The target is the protein component of ribonuclease P from a Peptococcaceae bacterium, part of the enzyme that trims the 5′ ends of precursor tRNAs. Its binding site spans strands and neighboring helices, where lysines and arginines surround a patch of tyrosines and valines. The binder is a nanobody, numbered sequentially along its chain. All structures and outcomes here are computed, not measured, and real binding may differ.

Target sequence: MGCFNILKKRRDFRKTYAGGKVVADGHLVIYYKANNLGISRFGFSVSKKVGCAVKRNKVRRILKEICRKNQEKFLNGRDYVIVSRPGIVGKSYQKVSEILLSNLRRLG

Starting nanobody: QVQLVESGGGVVQAGGSLRLSCAASGSISSISIMAWYRQAPGNVRRLVAAIRPNGVILNYEDSVRGRFTISRDNAENTVSLQMNSLKPEDTAIYYCNVFDIEDEDMDLDESWGQGTQVTVSS

This is the structural model for those sequences.
Amino acid sequence: MGCFNILKKRRDFRKTYAGGKVVADGHLVIYYKANNLGISRFGFSVSKKVGCAVKRNKVRRILKEICRKNQEKFLNGRDYVIVSRPGIVGKSYQKVSEILLSNLRRLG
Amino acid sequence: QVQLVESGGGVVQAGGSLRLSCAASGSISSISIMAWYRQAPGNVRRLVAAIRPNGVILNYEDSVRGRFTISRDNAENTVSLQMNSLKPEDTAIYYCNVFDIEDEDMDLDESWGQGTQVTVSS
């Protein structure tokens, strides 16, 4: 398991949103874009409709941990932004993991 | 806040066609995703199709592939769904959705329309 790299800069989120590829369902949206870094980086965003900041931060932490534990299932050399929707709220860690992983199969 | 107004729903016989339209009022960003979802009675709301501002189609639900076409007019901030070869299974409330970015914290904001009923009779 390699280092888990976080996408932090506003500019990098915007580049990923604007120019990346996307898979989506009613629970998650995954933006991803090739980078030239030889590593993958992960950004986490939460729909404002999820609720207050406490709820959004809880969802963000769950998704971050799932991605950290499953890095090998992502394409390498990509910037990812994982966006959660309200349908994620209240689901167990395992259920959220299943939802995320099912979307990864659509990345190609 | 973006407001979405759907139109074009109605009752149609199986094999027929309908065109749904959704207009967004207010500003949406150049990276927004517009989409159609549907909810059949007793079921969860599911994605039908989604489209990026550059016209790239993100997904079609398997059951509608080849029959439905999503399109987008950025000048009018409008997303449309052309529905051909309609089946009774397509009966649902169809919802327009915009998924867009808020600059302050890079978290996305989404807006839903009120929905438009599509009923396909056999």

Each mutant alters the nanobody and is compared with the working design, the best so far, which is initially the starting sequence.

Arginine in place of Leu108, in CDR3, is predicted to destabilize the complex greatly. The leucine rests against the target's Tyr17 and Val83, while its backbone hydrogen-bonds to Ser45 and Lys48. The mutant cannot be placed reliably, plausibly because a positive charge suits neither the hydrophobic patch nor its basic surroundings.

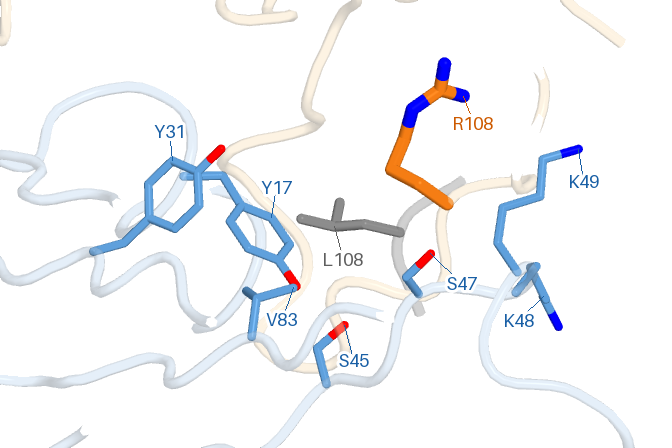
Arginine at 108 overlaid on the earlier pose near target Tyr17 and Val83, with the old side chain gray, the new one orange and target residues blue. These views use one predicted model apiece and draw its polar contacts as dashes; the text follows the consensus of the predictions, so the two can differ.

With tryptophan in place of Glu110, also in CDR3, the prediction is a less stable complex. The glutamate forms a salt bridge with the target's Arg85 and a hydrogen bond with Ser47. A bulky, neutral ring cannot supply that charge pairing, which may be why no dependable pose emerges.

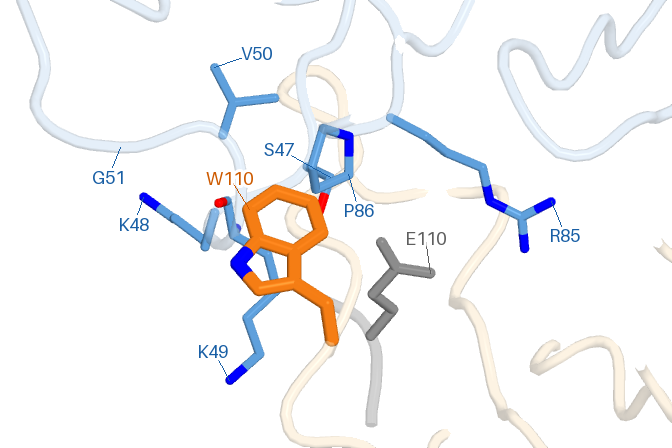
Tryptophan at 110 overlaid on the earlier pose near target Ser47 and Arg85.

Combining threonine in place of Ile31, tyrosine in place of Phe99 and aspartate in place of Glu110 is predicted to be strongly destabilizing. Ile31, in CDR1, lies against the target's Tyr17 and Ala18, and Phe99, in CDR3, against Val29 and Arg85. Both positions become more polar while the acid at 110 shortens, but the pose is uncertain and no single mutation can be blamed.

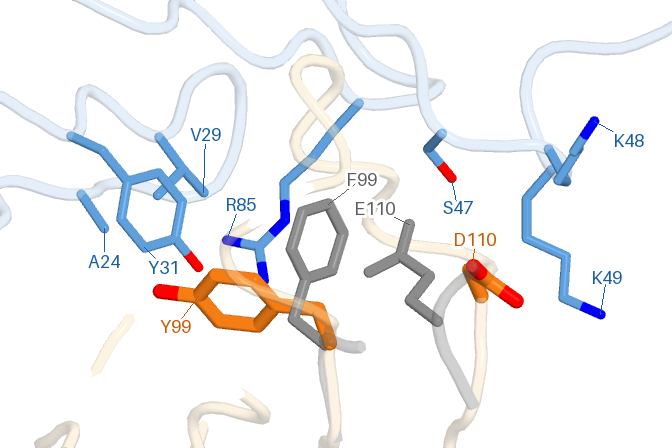
Tyrosine at 99 and aspartate at 110 overlaid on the earlier pose near target Val29, Ser47 and Arg85.

Isoleucine in place of Arg52, with tyrosines in place of Asn59 and Asp103, is predicted to destabilize the complex. Arg52, in CDR2, hydrogen-bonds to the target backbone at Tyr17, Ala18 and Gly20, which an isoleucine side chain cannot do. Asn59, also in CDR2, has no steady partner, and the backbone of Asp103, in CDR3, bonds to the target's Arg10. Losing the arginine is a plausible cause, though the mutant yields no trustworthy arrangement.

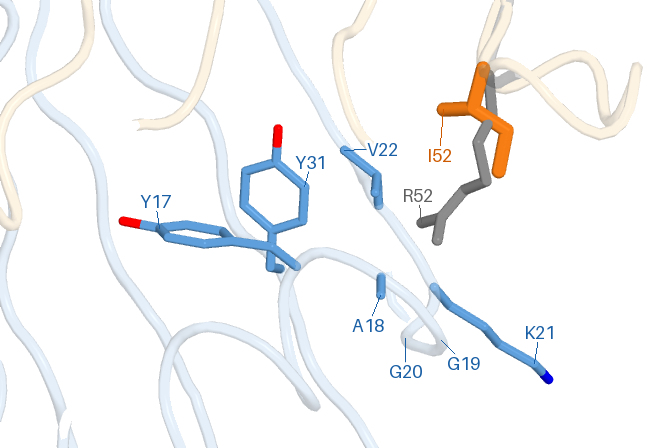
Isoleucine at 52 overlaid on the earlier pose near target Tyr17, Ala18 and Gly20.

The next mutant has leucine in place of Asn59, asparagine in place of Asp105 and phenylalanine in place of Asp109, and its predicted stability falls sharply. In CDR3, Asp105 grazes the target's Arg10 and Arg56, and Asp109 leans on Lys48. Removing these acids may weaken attraction to the basic surface, but the mutant's placement is unresolved.

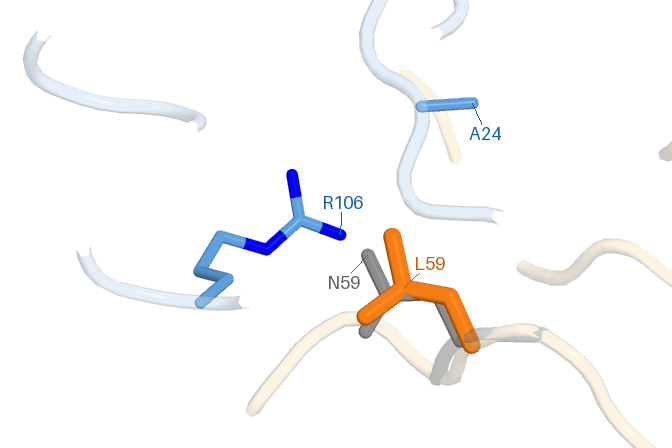
Leucine at 59 overlaid on the earlier pose near target Ala24 and Arg106.

Phenylalanine in place of Asn59, leucine in place of Asp103 and lysine in place of Glu110 are likewise predicted to destabilize the complex severely. No clear pose results. Lysine would face the target's Arg85 with a like charge, although the other mutations may contribute.

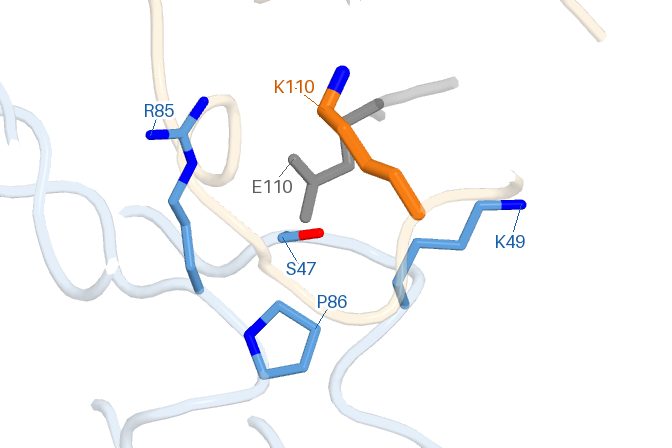
Lysine at 110 overlaid on the earlier pose near target Lys49 and Arg85.

Glutamine in place of Asp107, in CDR3, is predicted to stabilize the complex. The aspartate forms salt bridges with the target's Arg56 and Arg60 and contacts Val46, whereas the glutamine lies against Lys48. Elsewhere, the nanobody's Phe99 trades Val29 and Arg85 for the target's Tyr31, Met106 loses a backbone bond to Tyr17, and Asn59 now contacts the target's Val22. The lost salt bridges do not explain a gain; perhaps a longer side chain lets the loop settle differently. This mutant becomes the working design.

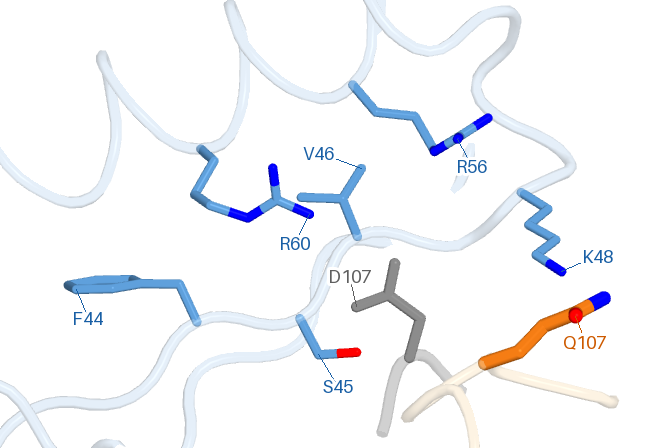
Glutamine in place of Asp107, with target Val46, Lys48, Arg56 and Arg60.

Lysines in place of Ile33 and Asp105, together with isoleucine in place of Met106, are predicted to destabilize the complex markedly. Position 33, in CDR1, gives up its packing on the target's Tyr31, and position 105 loses the salt bridge it now makes with Lys48. Ile106, in CDR3, still touches the target's Phe13 but lacks the backbone bond to Ser45. The nanobody shifts, and its framework Tyr37 leaves the target's Arg85. Added positive charge may be part of the cost.

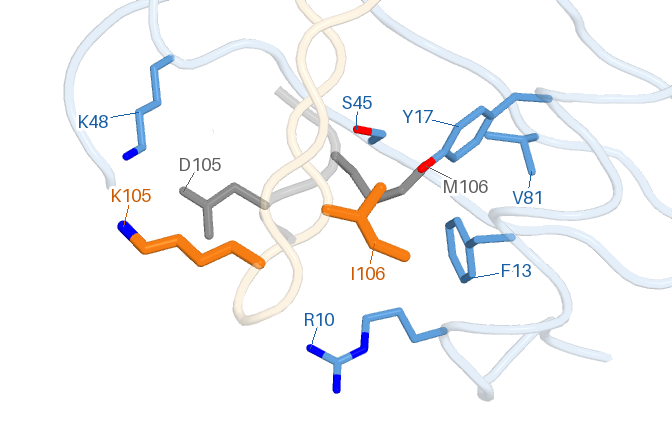
Lysine at 105 and isoleucine at 106, with target Arg10, Phe13, Ser45 and Lys48.

For proline in place of Ile33, lysine in place of Leu58 and isoleucine in place of Phe99, the prediction is destabilization. Pro33 and Ile99 both keep contact with the target's Tyr31, and Ile99 also reaches Val29. In CDR2, however, Lys58 fails to replace the leucine's packing on the target's Val22. That lost hydrophobic contact is a possible cause, though it is not tested alone.

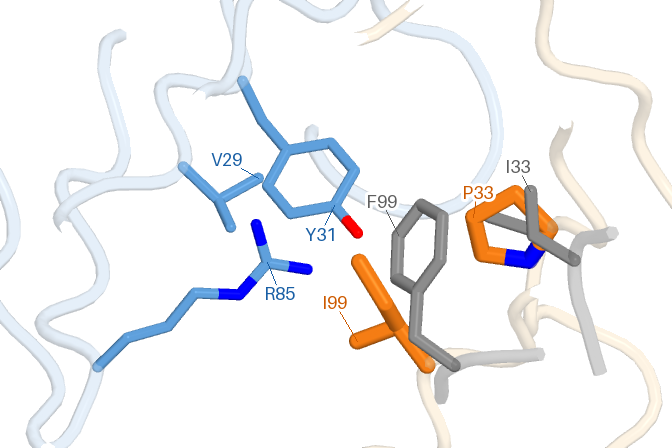
Proline at 33 and isoleucine at 99, with target Val29, Tyr31 and Arg85.

Leucine in place of Asn59, on its own, is predicted to destabilize the complex greatly. In the working design, the asparagine touches the target's Val22 and hydrogen-bonds to its backbone. Leucine is similar in size but has no polar group, and the mutant finds no convincing pose. The amide therefore appears to matter.

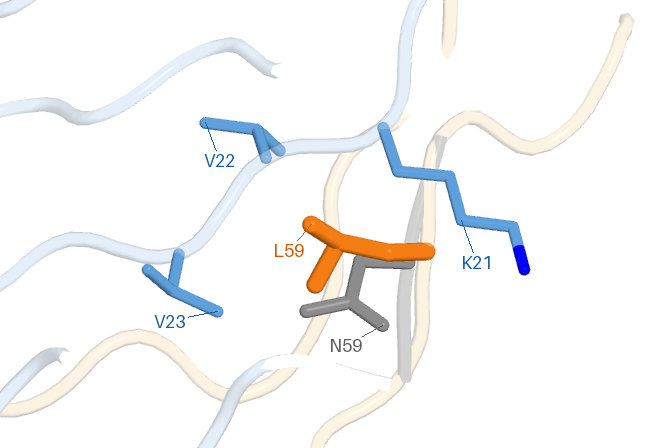
Leucine at 59 overlaid on the earlier pose beside target Lys21, Val22 and Val23.

A large predicted loss of stability accompanies glutamine in place of Arg52, phenylalanine in place of Leu108 and arginine in place of Glu110. These mutations shorten the side chain that reaches the target backbone around Ala18, add bulk against Ser47 and Val83, and reverse the charge facing Arg85. Any of them could account for the poorly defined complex.

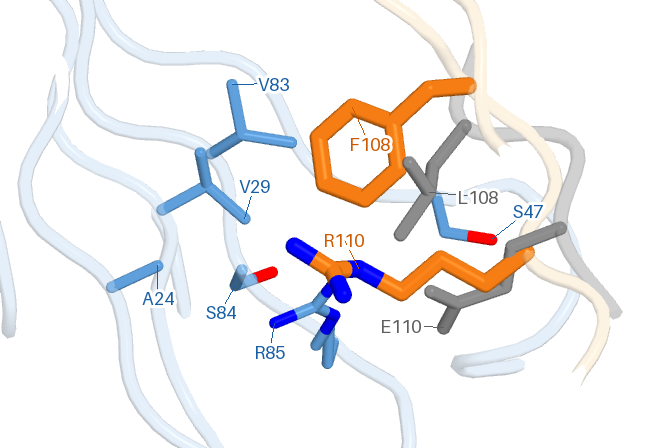
Phenylalanine at 108 and arginine at 110 overlaid on the earlier pose near target Ser47, Val83 and Arg85.

Glutamate in place of Gln107 leaves predicted stability essentially unchanged. It keeps the packing on the target's Lys48 and adds a salt bridge to it. Since amide and acid fare alike here, and glutamine outperforms the shorter aspartate, reach seems more important than charge. The working design retains glutamine.

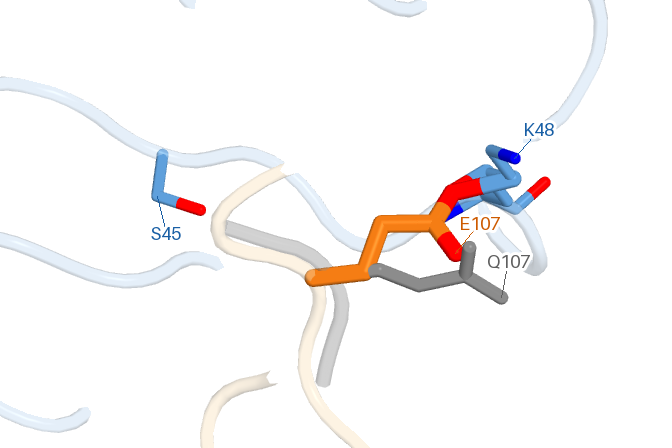
Glutamate in place of Gln107, with target Ser45 and Lys48.

Aspartate in place of Asn59, phenylalanine in place of Leu108 and glutamine in place of Glu110 are predicted to destabilize the complex substantially. The nanobody adopts a different pose. Asp59 loses the bond to the target's Val22, Phe108 moves to Tyr17 and Ser45, and Gln110 bonds to Tyr31 instead of pairing with Arg85. The new contacts apparently do not make up for the old.

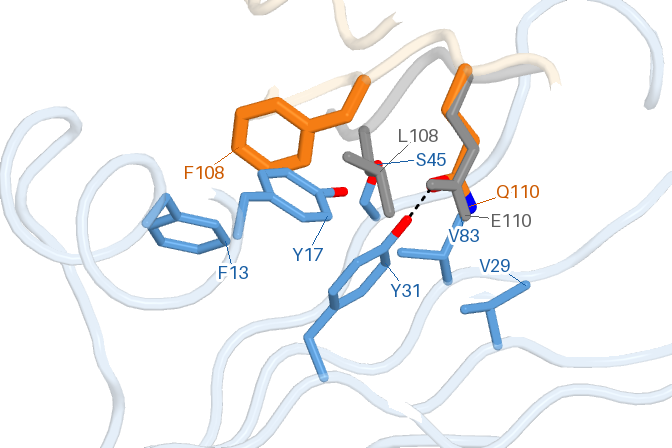
Phenylalanine at 108 and glutamine at 110 near target Tyr17, Tyr31 and Ser45, with the old binder overlaid on the new pose.

With threonine in place of Asp103, alanine in place of Asp105 and aspartate in place of Glu110, predicted stability is about the same. Positions 103 and 105 lose salt bridges to the target's Arg14 and Lys48, though Thr103 still touches Arg14. Asp110 preserves the pairing with Arg85, and the nanobody's Asp109 gains one with Lys49. A shorter acid can evidently serve at 110 in this setting, but the mutations are not kept.

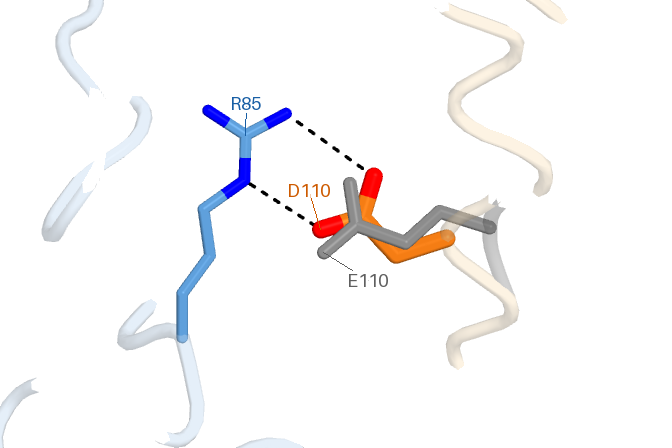
Aspartate in place of Glu110, with target Arg85.

Leucine in place of Asn59, glycine in place of Asp109 and leucine in place of Glu110 give a steep predicted drop in stability. Asp109 has no lasting contact in the working design, but the leucines remove the groups that engage the target's Val22 backbone and Arg85. The pose is indeterminate, as it is with Leu59 alone, so this mutant says little about the other positions.

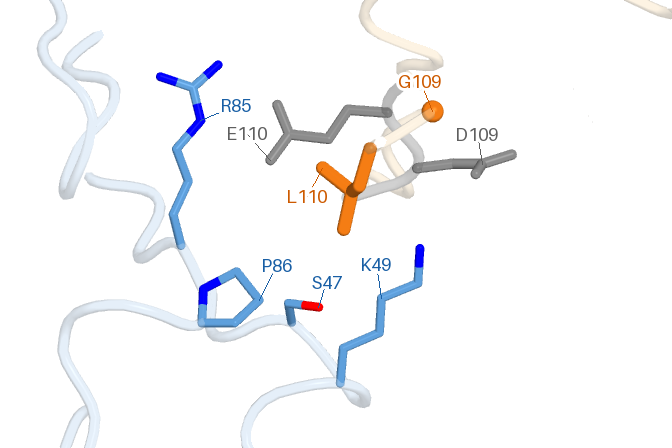
Glycine at 109 and leucine at 110 overlaid on the earlier pose near target Lys49 and Arg85.

Tyrosine in place of Phe99, glycine in place of Met106 and glutamate in place of Gln107 are predicted to stabilize the complex greatly. Tyr99 keeps the packing on the target's Tyr31 and adds a hydrogen bond to it. Gly106 gives up contact with Phe13 but retains the backbone bond to Ser45, and Glu107 lies along Ser47 and Lys48. The nanobody's Ile101 also gains contact with the target's Val83. Glutamate alone makes little difference, so the gain probably involves the new hydroxyl, glycine's flexibility or the combination. All three mutations enter the working design.

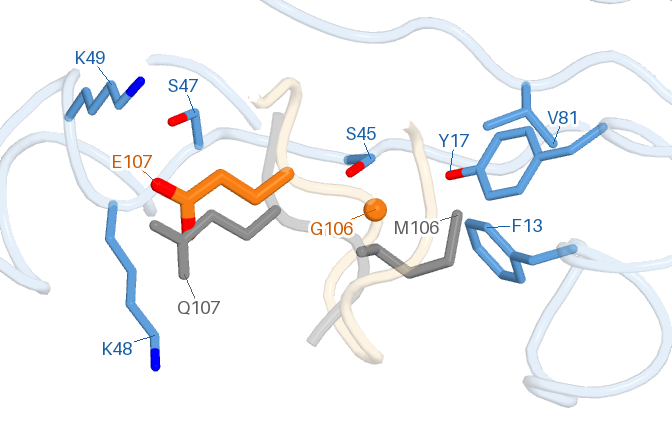
Glycine at 106 and glutamate at 107, with target Phe13, Ser45, Ser47 and Lys48.

Valine in place of Ile101, serine in place of Glu104 and aspartate in place of Glu110 are predicted to destabilize the complex heavily. Each shortens a CDR3 side chain. Val101 still touches the target's Tyr17 and Tyr31 but no longer reaches Val83, and Ser104 loses the packing and backbone bond to Arg10. Asp110 keeps its salt bridge with Arg85, making the other two mutations the likelier causes.

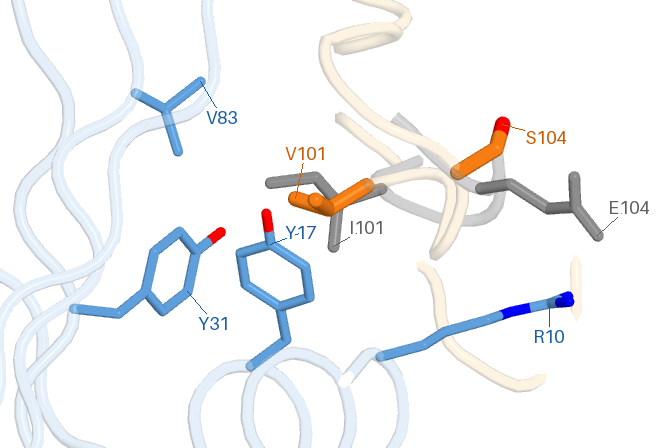
Valine at 101 and serine at 104, with target Arg10, Tyr17, Tyr31 and Val83.

Threonine in place of Val56, glutamate in place of Asp103 and threonine in place of Asp105 are predicted to stabilize the complex. Position 56, in CDR2, has no steady target contact either way, and position 105 remains marginal. Glu103 reaches the target's Arg14, whereas the aspartate has no regular partner in the working design. The nanobody's Glu104 gains a salt bridge to Arg14 and Leu58 gains packing on Tyr31, though Leu108 leaves Val83. Better engagement of Arg14 may explain the gain, and all three mutations are kept.

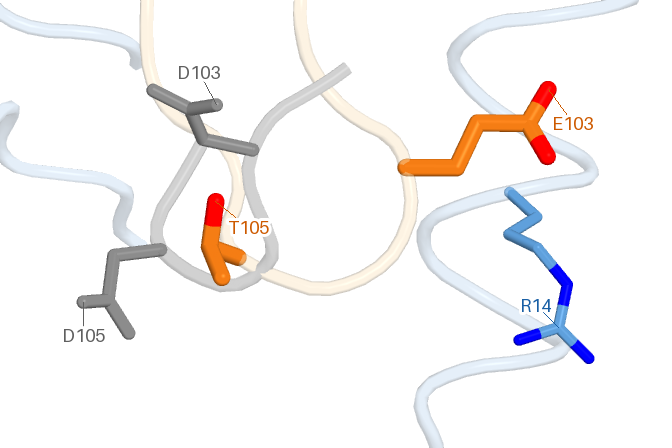
Glutamate at 103 and threonine at 105 near target Arg14, with the old binder overlaid on the new pose.

This mutant is the best design overall, with a confidently modelled interface and a predicted stability far above that of the start. It carries Thr56, Tyr99, Glu103, Thr105, Gly106 and Glu107.

Final nanobody: QVQLVESGGGVVQAGGSLRLSCAASGSISSISIMAWYRQAPGNVRRLVAAIRPNGTILNYEDSVRGRFTISRDNAENTVSLQMNSLKPEDTAIYYCNVYDIEEETGELDESWGQGTQVTVSS

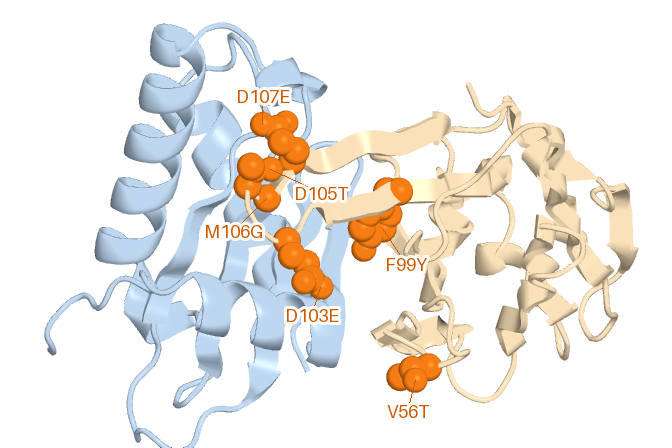
The final complex, with the target pale blue, the nanobody pale orange and the side chains that differ from the start as orange spheres.

Against this target, the predictions favor a hydrophobic core of contacts edged by acids. At the center, the nanobody's Ile101 covers the target's Tyr17, Tyr31 and Val83, Leu58 covers Val22 and Tyr31, and Tyr99 hydrogen-bonds to Tyr31. Position 108 fares best as leucine, which ends up against the target's Arg85. Around them, an acid at 110 pairs with Arg85, Glu104 with Arg10 and Arg14, and Asp109 with Lys49, while Glu103 rests on Arg14. Position 107 favors the reach of glutamate or glutamine toward the target's Lys48.

The predictions also favor keeping hydrogen bonds that involve the backbone. The nanobody's Arg52 and Asn59 bond to the target's main chain between Tyr17 and Val22, and position 106 bonds to Ser45 through its own backbone, for which glycine suffices. In the framework, Arg45 and Leu47 pair with the target backbone at Gly26 and Ala24, and Tyr37 and Trp112 lie against Arg85.

The clearest mutations to avoid, each tested alone, are arginine at 108, tryptophan at 110 and leucine at 59. Combined mutants also argue, less directly, against adding positive charge, removing the acid at 110, replacing Arg52, or shortening Ile101 and Glu104.